# Tuning a minibinder against gluconokinase

The target was gluconokinase from Acetobacteraceae.

Target sequence: MSDTFEPLKPRLLVVMGVSGSGKTTIAQALCQRYGWPFQEGDELHPAANVEKMRSGIPLTDEDRAPWLLKCHDWLESHIDTGGVLTCSALKRSYRDLLRKGLNVTFVYLHAPEKLISDRMAHRVGHYMPPSLLPSQIATLEIPGPDEPVIRVDSEDAPDVMLAHIIQALHAEEK

Starting binder sequence: MSEEEKERLTKELFEFSARRLEALGGTSNYAKSLIARRRIARRKAEKYGVDEEYVMEGIEDIRELFQ

Backbone model:
């Protein structure tokens, strides 16, 4: 009870992971808890990127660059308020771009590929563009120990994941 | 819900999500986006006889494919 009411200084968080890991659920819960603004990263894509993904074609690094810049600019504009952005952030180079010149912490929602696939099939059936999820899994570079990352297991219930994240954020301020 | 109905619903949600994201064109309004998702989720829940929250969760899963 008392630690759930302890304030934190404004933080910039990127909730990352492959599709189906629960990024939006966790990001919304953090924003609700701390009053920090929320941004879904997918809304920052130029239309051309969305059309490419709609047709089942994964994005290249060149496609992602302007999108990642918009995500970075959003984070930068929220230094004083705090902010939580969802972004798959699959490669280290993407994460470096997102946090360039900023104090960003990544919240990595880890899950095995089979768990992710089973969750999505259960909820919405077996129709998925076949190249988007496998492409994300193939692209993922697991965050290294030198990156500012809080890792949680997406197998855990959302409230368990949230508790772990809160504990880690509090420990970082000490 | 039959497997055929799940696949039909998923196609409809994928197309809705893609069209919505294309229309935003890199501009963001989360409150307006959430309203649009709730509206379509209510409509699809009625059409397919499922809970609105089931459809909302499906939309979130599909949206994460666009990241």
């Amino acid at each position: 009870m008392s630690d759930t009411f302890e304030p934190l200084k404004p933080r910039l968080l990127v909730v990352m992971g492959v599709s189906g890991s629960g990024k939006t659920t966790i990001a919304q819960a953090l924003c609700q808890r701390y009053g920090w603004p929320f941004q879904e990263g997918d809304e920052l894509h130029p239309a051309a990127n969305v059309e490419k993904m709609r047709s089942g074609i994964p994005l290249t690094d060149e496609d992602r660059a302007p999108w990642l810049l918009k995500c970075h600019d959003w984070l930068e504009s929220h230094i004083d308020t705090g902010g939580v952005l969802t972004c798959s952030a699959l490669k280290r180079s993407y994460r470096d771009l997102l946090r360039k010149g900023l104090n960003v912490t990544f919240v990595y929602l880890h899950a095995p590929e089979k768990l992710i696939s089973d969750r999505m099939a259960h909820r919405v059936g077996h129709y998925m563009p076949p190249s988007l999820l496998p492409s994300q899994i193939a692209t993922l570079e697991i965050p290294g120990p030198d990156e500012p990352v809080i890792r949680v297991d997406s197998e855990d219930a959302p409230d368990v994941m949230l508790a772990h994240i809160i504990q880690a954020l509090h420990a970082e301020e000490k | 819900m039959s497997e055929e109905e799940k696949e039909r619903l998923t196609k409809e949600l994928f197309e809705f999500s893609a069209r919505r994201l294309e229309a935003l064109g890199g501009t963001s309004n989360y409150a307006k986006s959430l309203i649009a998702r709730r509206r379509i989720a209510r409509r699809k829940a009625e059409k397919y006889g499922v809970d609105e929250e089931y459809v909302m969760e499906g939309i979130e899963d599909i949206r994460e494919l666009f990241q």

Every structure and every effect on binding described here was predicted computationally, not measured.

## Trial 1: G26Y

G26Y was predicted to be strongly deleterious. The backbone of G26, in the loop after the binder's first helix, had hydrogen-bonded to target H45 and K70. The variant could not be placed reliably on the target. Glycine allows backbone angles that other residues resist, so tyrosine may have distorted the loop or simply lacked room.

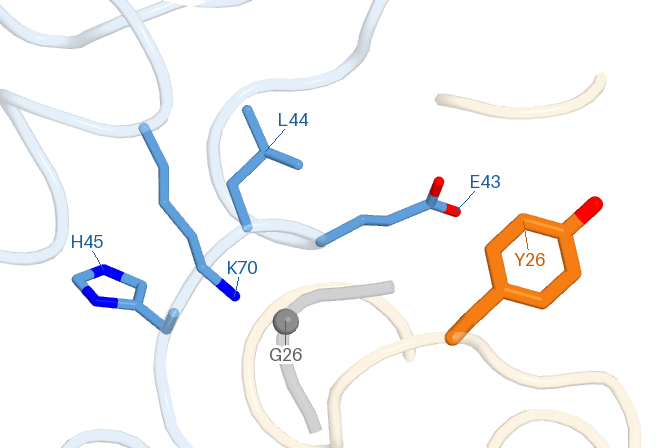
G26Y beside target H45 and K70, with the old residue in gray, the new one in orange and target residues in blue. Each close-up shows one of several predicted models, with close polar atoms joined by dashes; the text follows the consensus of the predictions, so the two can differ.

## Trial 2: E22R and Y30L

With E22R and Y30L, the design was much less likely to bind, by the model. In helix 1, E22 had lain against target V50 and E51 and formed a salt bridge with R54. In helix 2, Y30 had hydrogen-bonded to target Q28 and rested on F38 and E40. No dependable complex emerged. Arginine could repel R54, and leucine lacks tyrosine's hydroxyl and ring, so either edit might have been responsible.

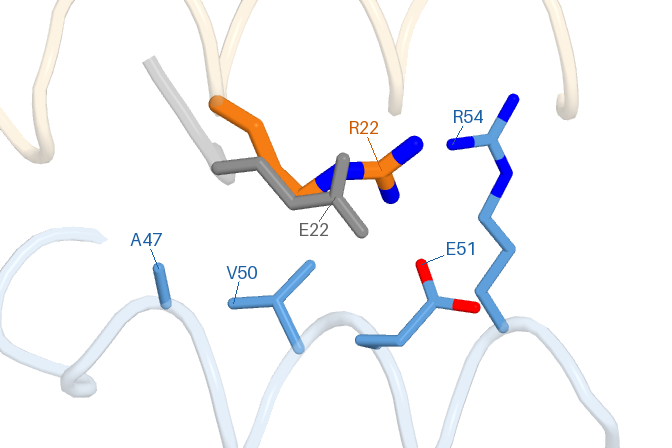
E22R with target V50, E51 and R54.

## Trial 3: F14L and R63H

The calculation disfavored F14L with R63H. F14, in helix 1, had nestled against target R54, Y127 and P129, while R63, in helix 3, had paired with the target's acidic E40, D42 and E43. The new binding geometry was uncertain. Leucine offers less packing surface and histidine is mostly uncharged, but this trial could not separate the two effects.

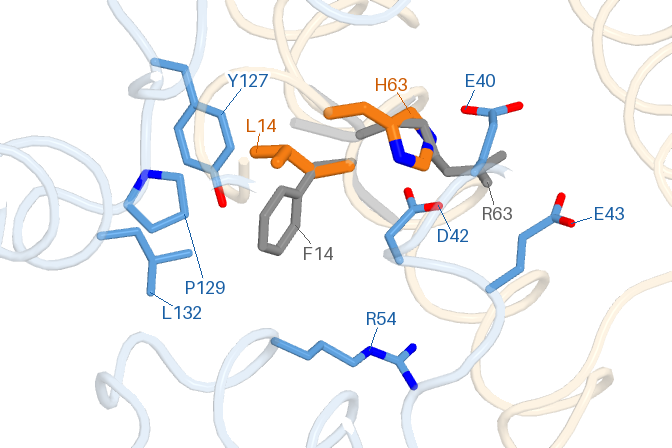
F14L and R63H with target E40, D42, E43, R54, Y127 and P129.

## Trial 4: F14Q and D61S

F14Q and D61S together made a far poorer predicted binder. D61, in helix 3, had formed a salt bridge with target R123, touched M120 and hydrogen-bonded to S19 through its backbone. The model found no convincing arrangement for the variant. Losing that negative charge, swapping the F14 ring for a polar amide, or both could explain the result.

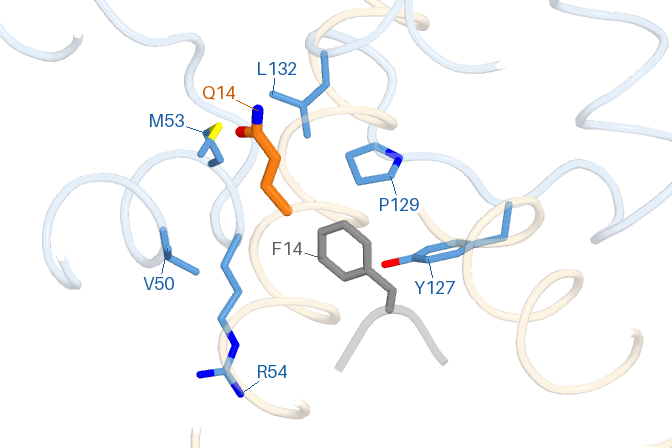
F14Q among target R54, Y127 and P129.

## Trial 5: E3M

E3M was expected to reduce affinity sharply. Near the start of helix 1, E3 had leaned on target H126, and with methionine there the binder had no trustworthy placement. That modest contact does not explain so large an effect.

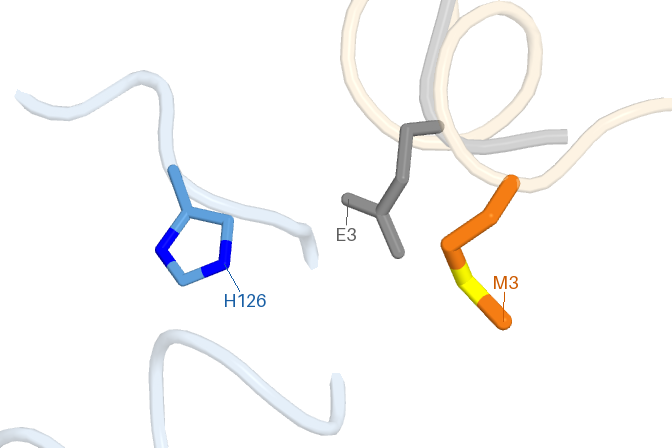
E3M next to target H126.

## Trial 6: L24Q and D61W

The pair L24Q and D61W was heavily disfavored by the calculation. L24, at the end of helix 1, had rested against target E43, and D61 had paired with target R123. The variant's contacts could not be assigned reliably. An uncharged, bulky tryptophan plausibly fitted badly between target S19, M120 and R123, although L24Q may have contributed.

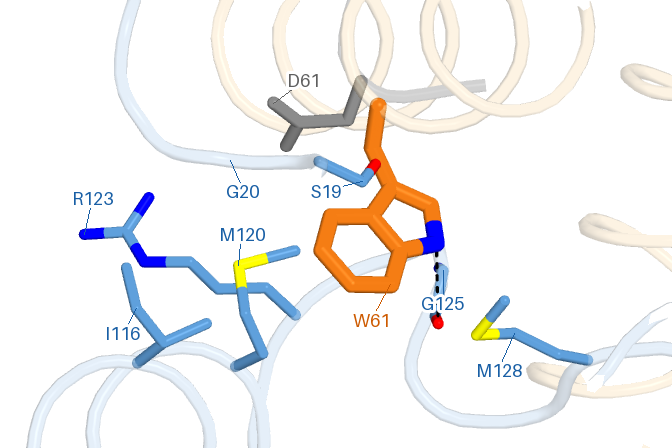
D61W with target S19, M120 and R123.

## Trial 7: A18S and E64R

Combining A18S with E64R left the design far less likely to bind, by the model. A18, in helix 1, had touched target R54. E64, in helix 3, had formed a salt bridge with target K23 and hydrogen bonds to the backbone of G20, K23 and T24. That stretch resembles a phosphate-binding loop, which suits an anion. Charge reversal was therefore a likely problem, though the edits came together and yielded no clear complex.

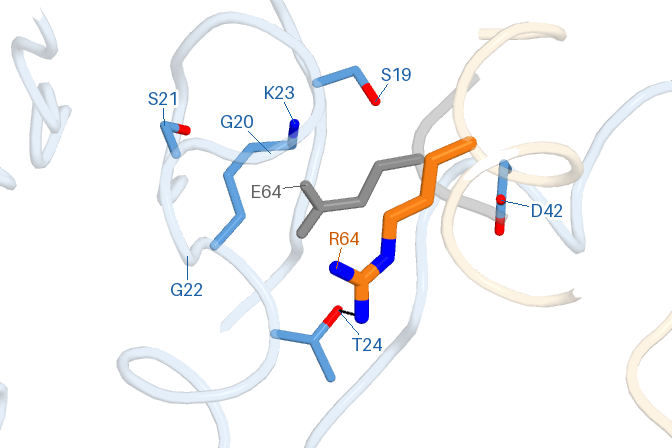
E64R beside target G20, K23 and T24.

## Trial 8: S28A and F66L

S28A plus F66L was predicted to be highly deleterious. The binder's loop residue S28 had hydrogen-bonded to target Q39 and E43, and F66, at the end of helix 3, had packed against target V50 and M53. How the variant would dock was unresolved. Alanine removes the hydroxyl, and leucine may cover the hydrophobic patch less well.

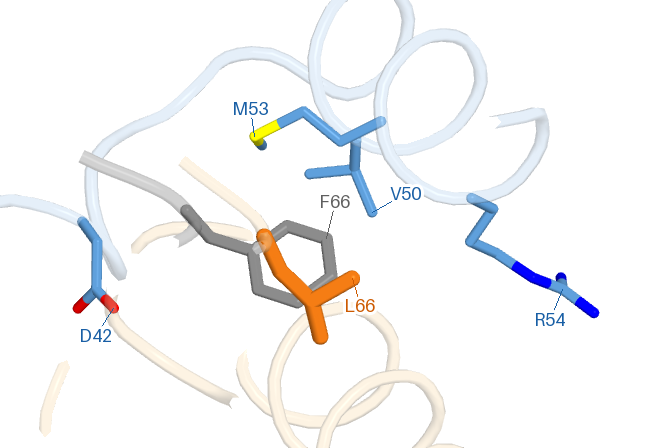
F66L near target V50 and M53.

## Trial 9: E60F and E64G

A much poorer predicted binder resulted from E60F with E64G. In helix 3, E60 had contacted target T24, beside the loop that held E64. The model could not settle on a complex. Glycine removes that well-connected carboxylate and tends to destabilize helices, while phenylalanine may have been a poor match for a polar site.

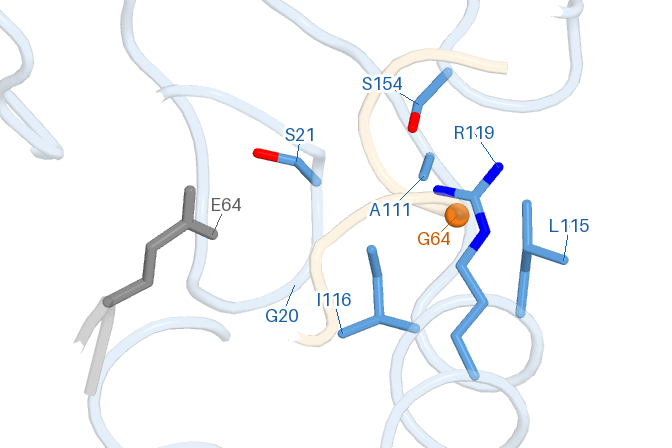
E64G with target G20, S21 and R119.

## Trial 10: E22I

E22I was predicted to be beneficial. Isoleucine kept the packing against target V50 and E51, giving up the salt bridge to R54 but also removing a negative charge close to E51. Elsewhere, binder R37 gained a salt bridge with target E43. A nonpolar side chain probably suited this spot because it could pack without repelling either charged neighbor, which would also fit the earlier result involving E22R. This variant replaced the starting design as the baseline.

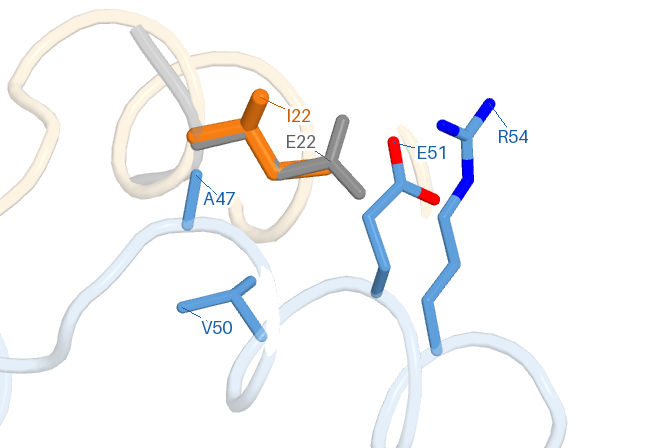
E22I with target V50, E51 and R54.

## Trial 11: R19E and G58I

Adding R19E and G58I was expected to enhance affinity. In helix 1, R19 had put a positive charge near target R54, whereas E19 formed a salt bridge with it. In helix 3, G58 had only grazed target V124, while I58 packed against R123. Binder K6 also gained a hydrogen bond to the backbone of target H122, while binder I62 lost its packing on target V124 and binder Q67 its backbone hydrogen bond to target Q136.

Turning repulsion into attraction and replacing a helical glycine are both plausible benefits, and neither was tested alone. Both edits entered the baseline.

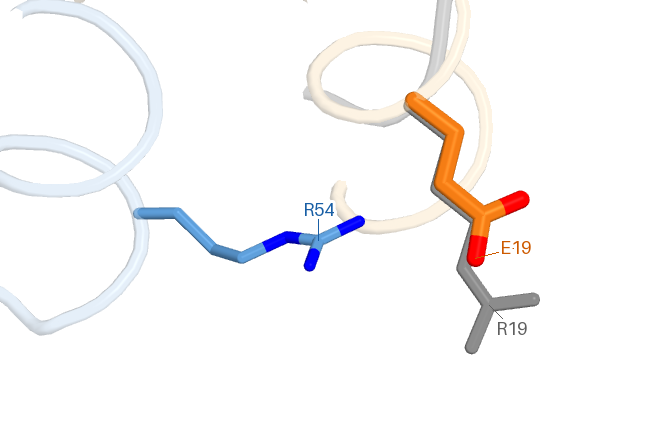
R19E next to target R54.

## Trial 12: T27R and E60D

The calculation favored T27R with E60D. The binder's loop position 27 only brushed target E43, both before and after. E60 had scarcely reached target T25 in this baseline, whereas D60 sat against T24. Nearby, binder E64 gained a hydrogen bond to target T24, and the backbone of binder L65 gained one to target Q136. The shorter acid may have helped helix 3 seat itself, though a contribution from R27 could not be excluded. Both edits were carried forward.

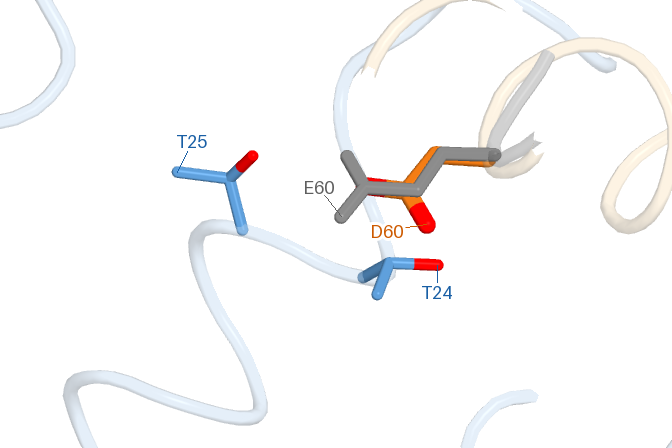
E60D beside target T24 and T25.

## Trial 13: E7Q and R63H

E7Q with R63H was predicted to be roughly neutral. E7, in helix 1, had lain against target H126 and Y127, which Q7 hardly reached. H63 replaced salt bridges to target E40 and D42 with packing on both and a hydrogen bond to D42. Binder E64 lost its recently gained bond to target T24.

Histidine's new contacts may have offset the lost charge. This hints that F14L was the costlier edit in trial 3, although the backgrounds differed. The baseline was unchanged.

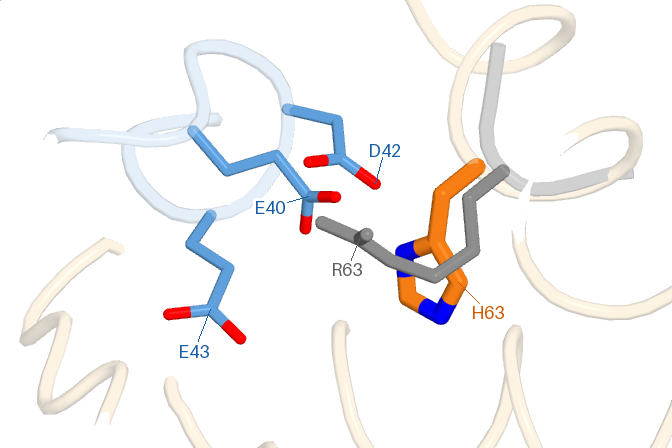
R63H with target E40, D42 and E43.

## Trial 14: E7D

With E7D, the design was about as likely to bind as the baseline, by the model. Aspartate retained the packing against target H126 and Y127 and added hydrogen bonds to their backbone. Those bonds may have merely replaced ones to water. The edit was not kept.

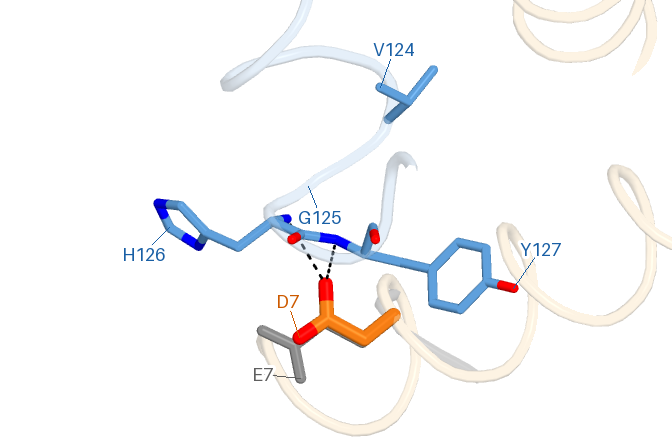
E7D alongside target H126 and Y127.

## Trial 15: E57W

E57W was expected to leave affinity essentially unchanged. In helix 3, tryptophan exchanged a salt bridge with target R123 for packing against the same residue, and binder K6 lost its packing on target V124. Arginine can partner either acids or aromatic rings, so the trade may have been even. The baseline retained E57.

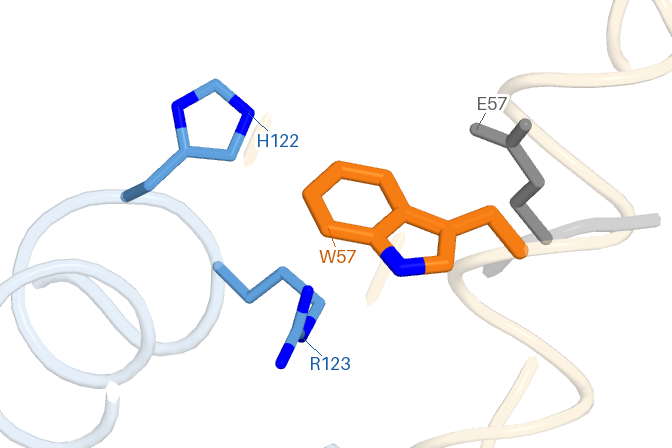
E57W near target H122 and R123.

## Trial 16: R63Y

R63Y gave a poorer predicted binder. Tyrosine rested on target D42, without the salt bridges to E40 and D42. The binder's terminal Q67 shifted from target T86 toward target R64, W67 and C87, and binder L21 lost contact with target D42. Unlike arginine or histidine, tyrosine made no salt bridge or hydrogen bond to this acidic patch, suggesting that packing alone was insufficient. The edit was dropped.

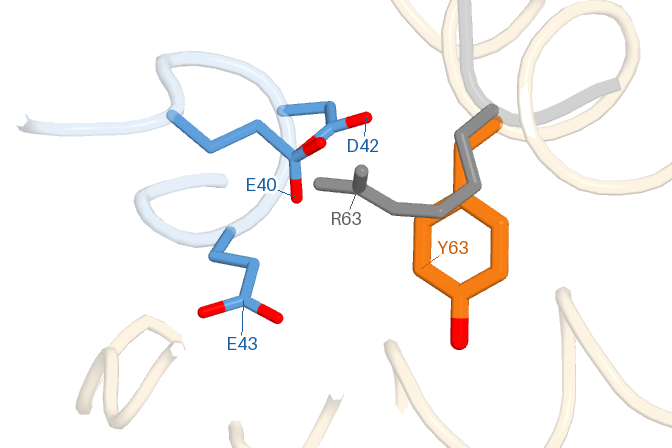
R63Y with target E40, D42 and E43.

## Trial 17: E3L and D61F

E3L together with D61F was strongly disfavored by the calculation. E3 had made only glancing contact with target G125 and H126, whereas D61 had engaged target S19, M120 and R123. No reliable complex was obtained. Losing the R123 salt bridge would fit every D61 variant, but E3M alone had also been very costly, so neither edit could be singled out. The baseline stood.

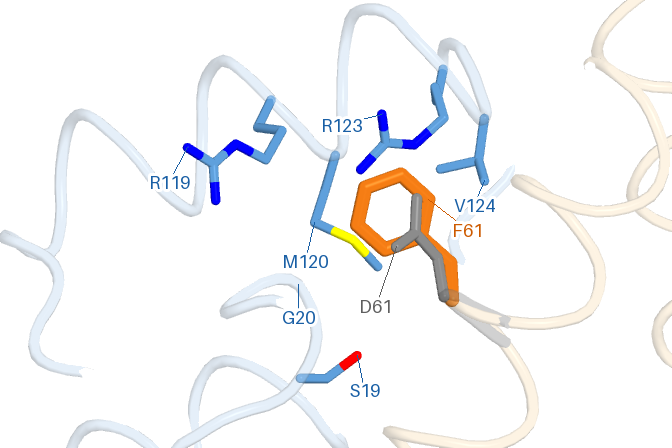
D61F among target S19, M120 and R123.

## The best design and what the target favors

The baseline from trial 12 was the best overall. Carrying R19E, E22I, T27R, G58I and E60D, it was a far better predicted binder than the start, with a confidently modelled interface.

Final binder sequence: MSEEEKERLTKELFEFSAERLIALGGRSNYAKSLIARRRIARRKAEKYGVDEEYVMEIIDDIRELFQ

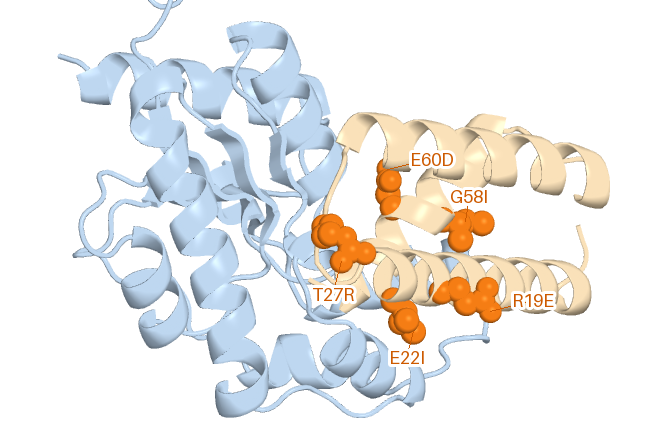
The final complex, with the target in pale blue, the binder in pale orange and side chains that differ from the start as orange spheres.

The predictions favor matching each charged patch on the target. Binder acids E15 and E19 face target R54, binder D61 pairs with target R123, and binder E64 reaches into the loop around target K23, with the short acid D60 alongside. The target's acidic E40, D42 and E43 suit cations or hydrogen-bond donors, supplied by binder S28, S33, R37 and R63.

For packing, the predictions favor nonpolar I22, which joins binder L21 and F66 around target V50. They also support keeping glycine at binder position 26 and aromatic rings at 14, 30 and 66. Binder positions 7 and 57 appear more tolerant.

The calculations argue against like charges beside target E51 or R54, tyrosine at binder position 26 or 63, and removal of the acids at 61 and 64. The evidence for those two acids and for the aromatic rings comes only from paired edits. Hydrophobic replacements for binder E3 also look unfavorable, for reasons the contacts do not reveal.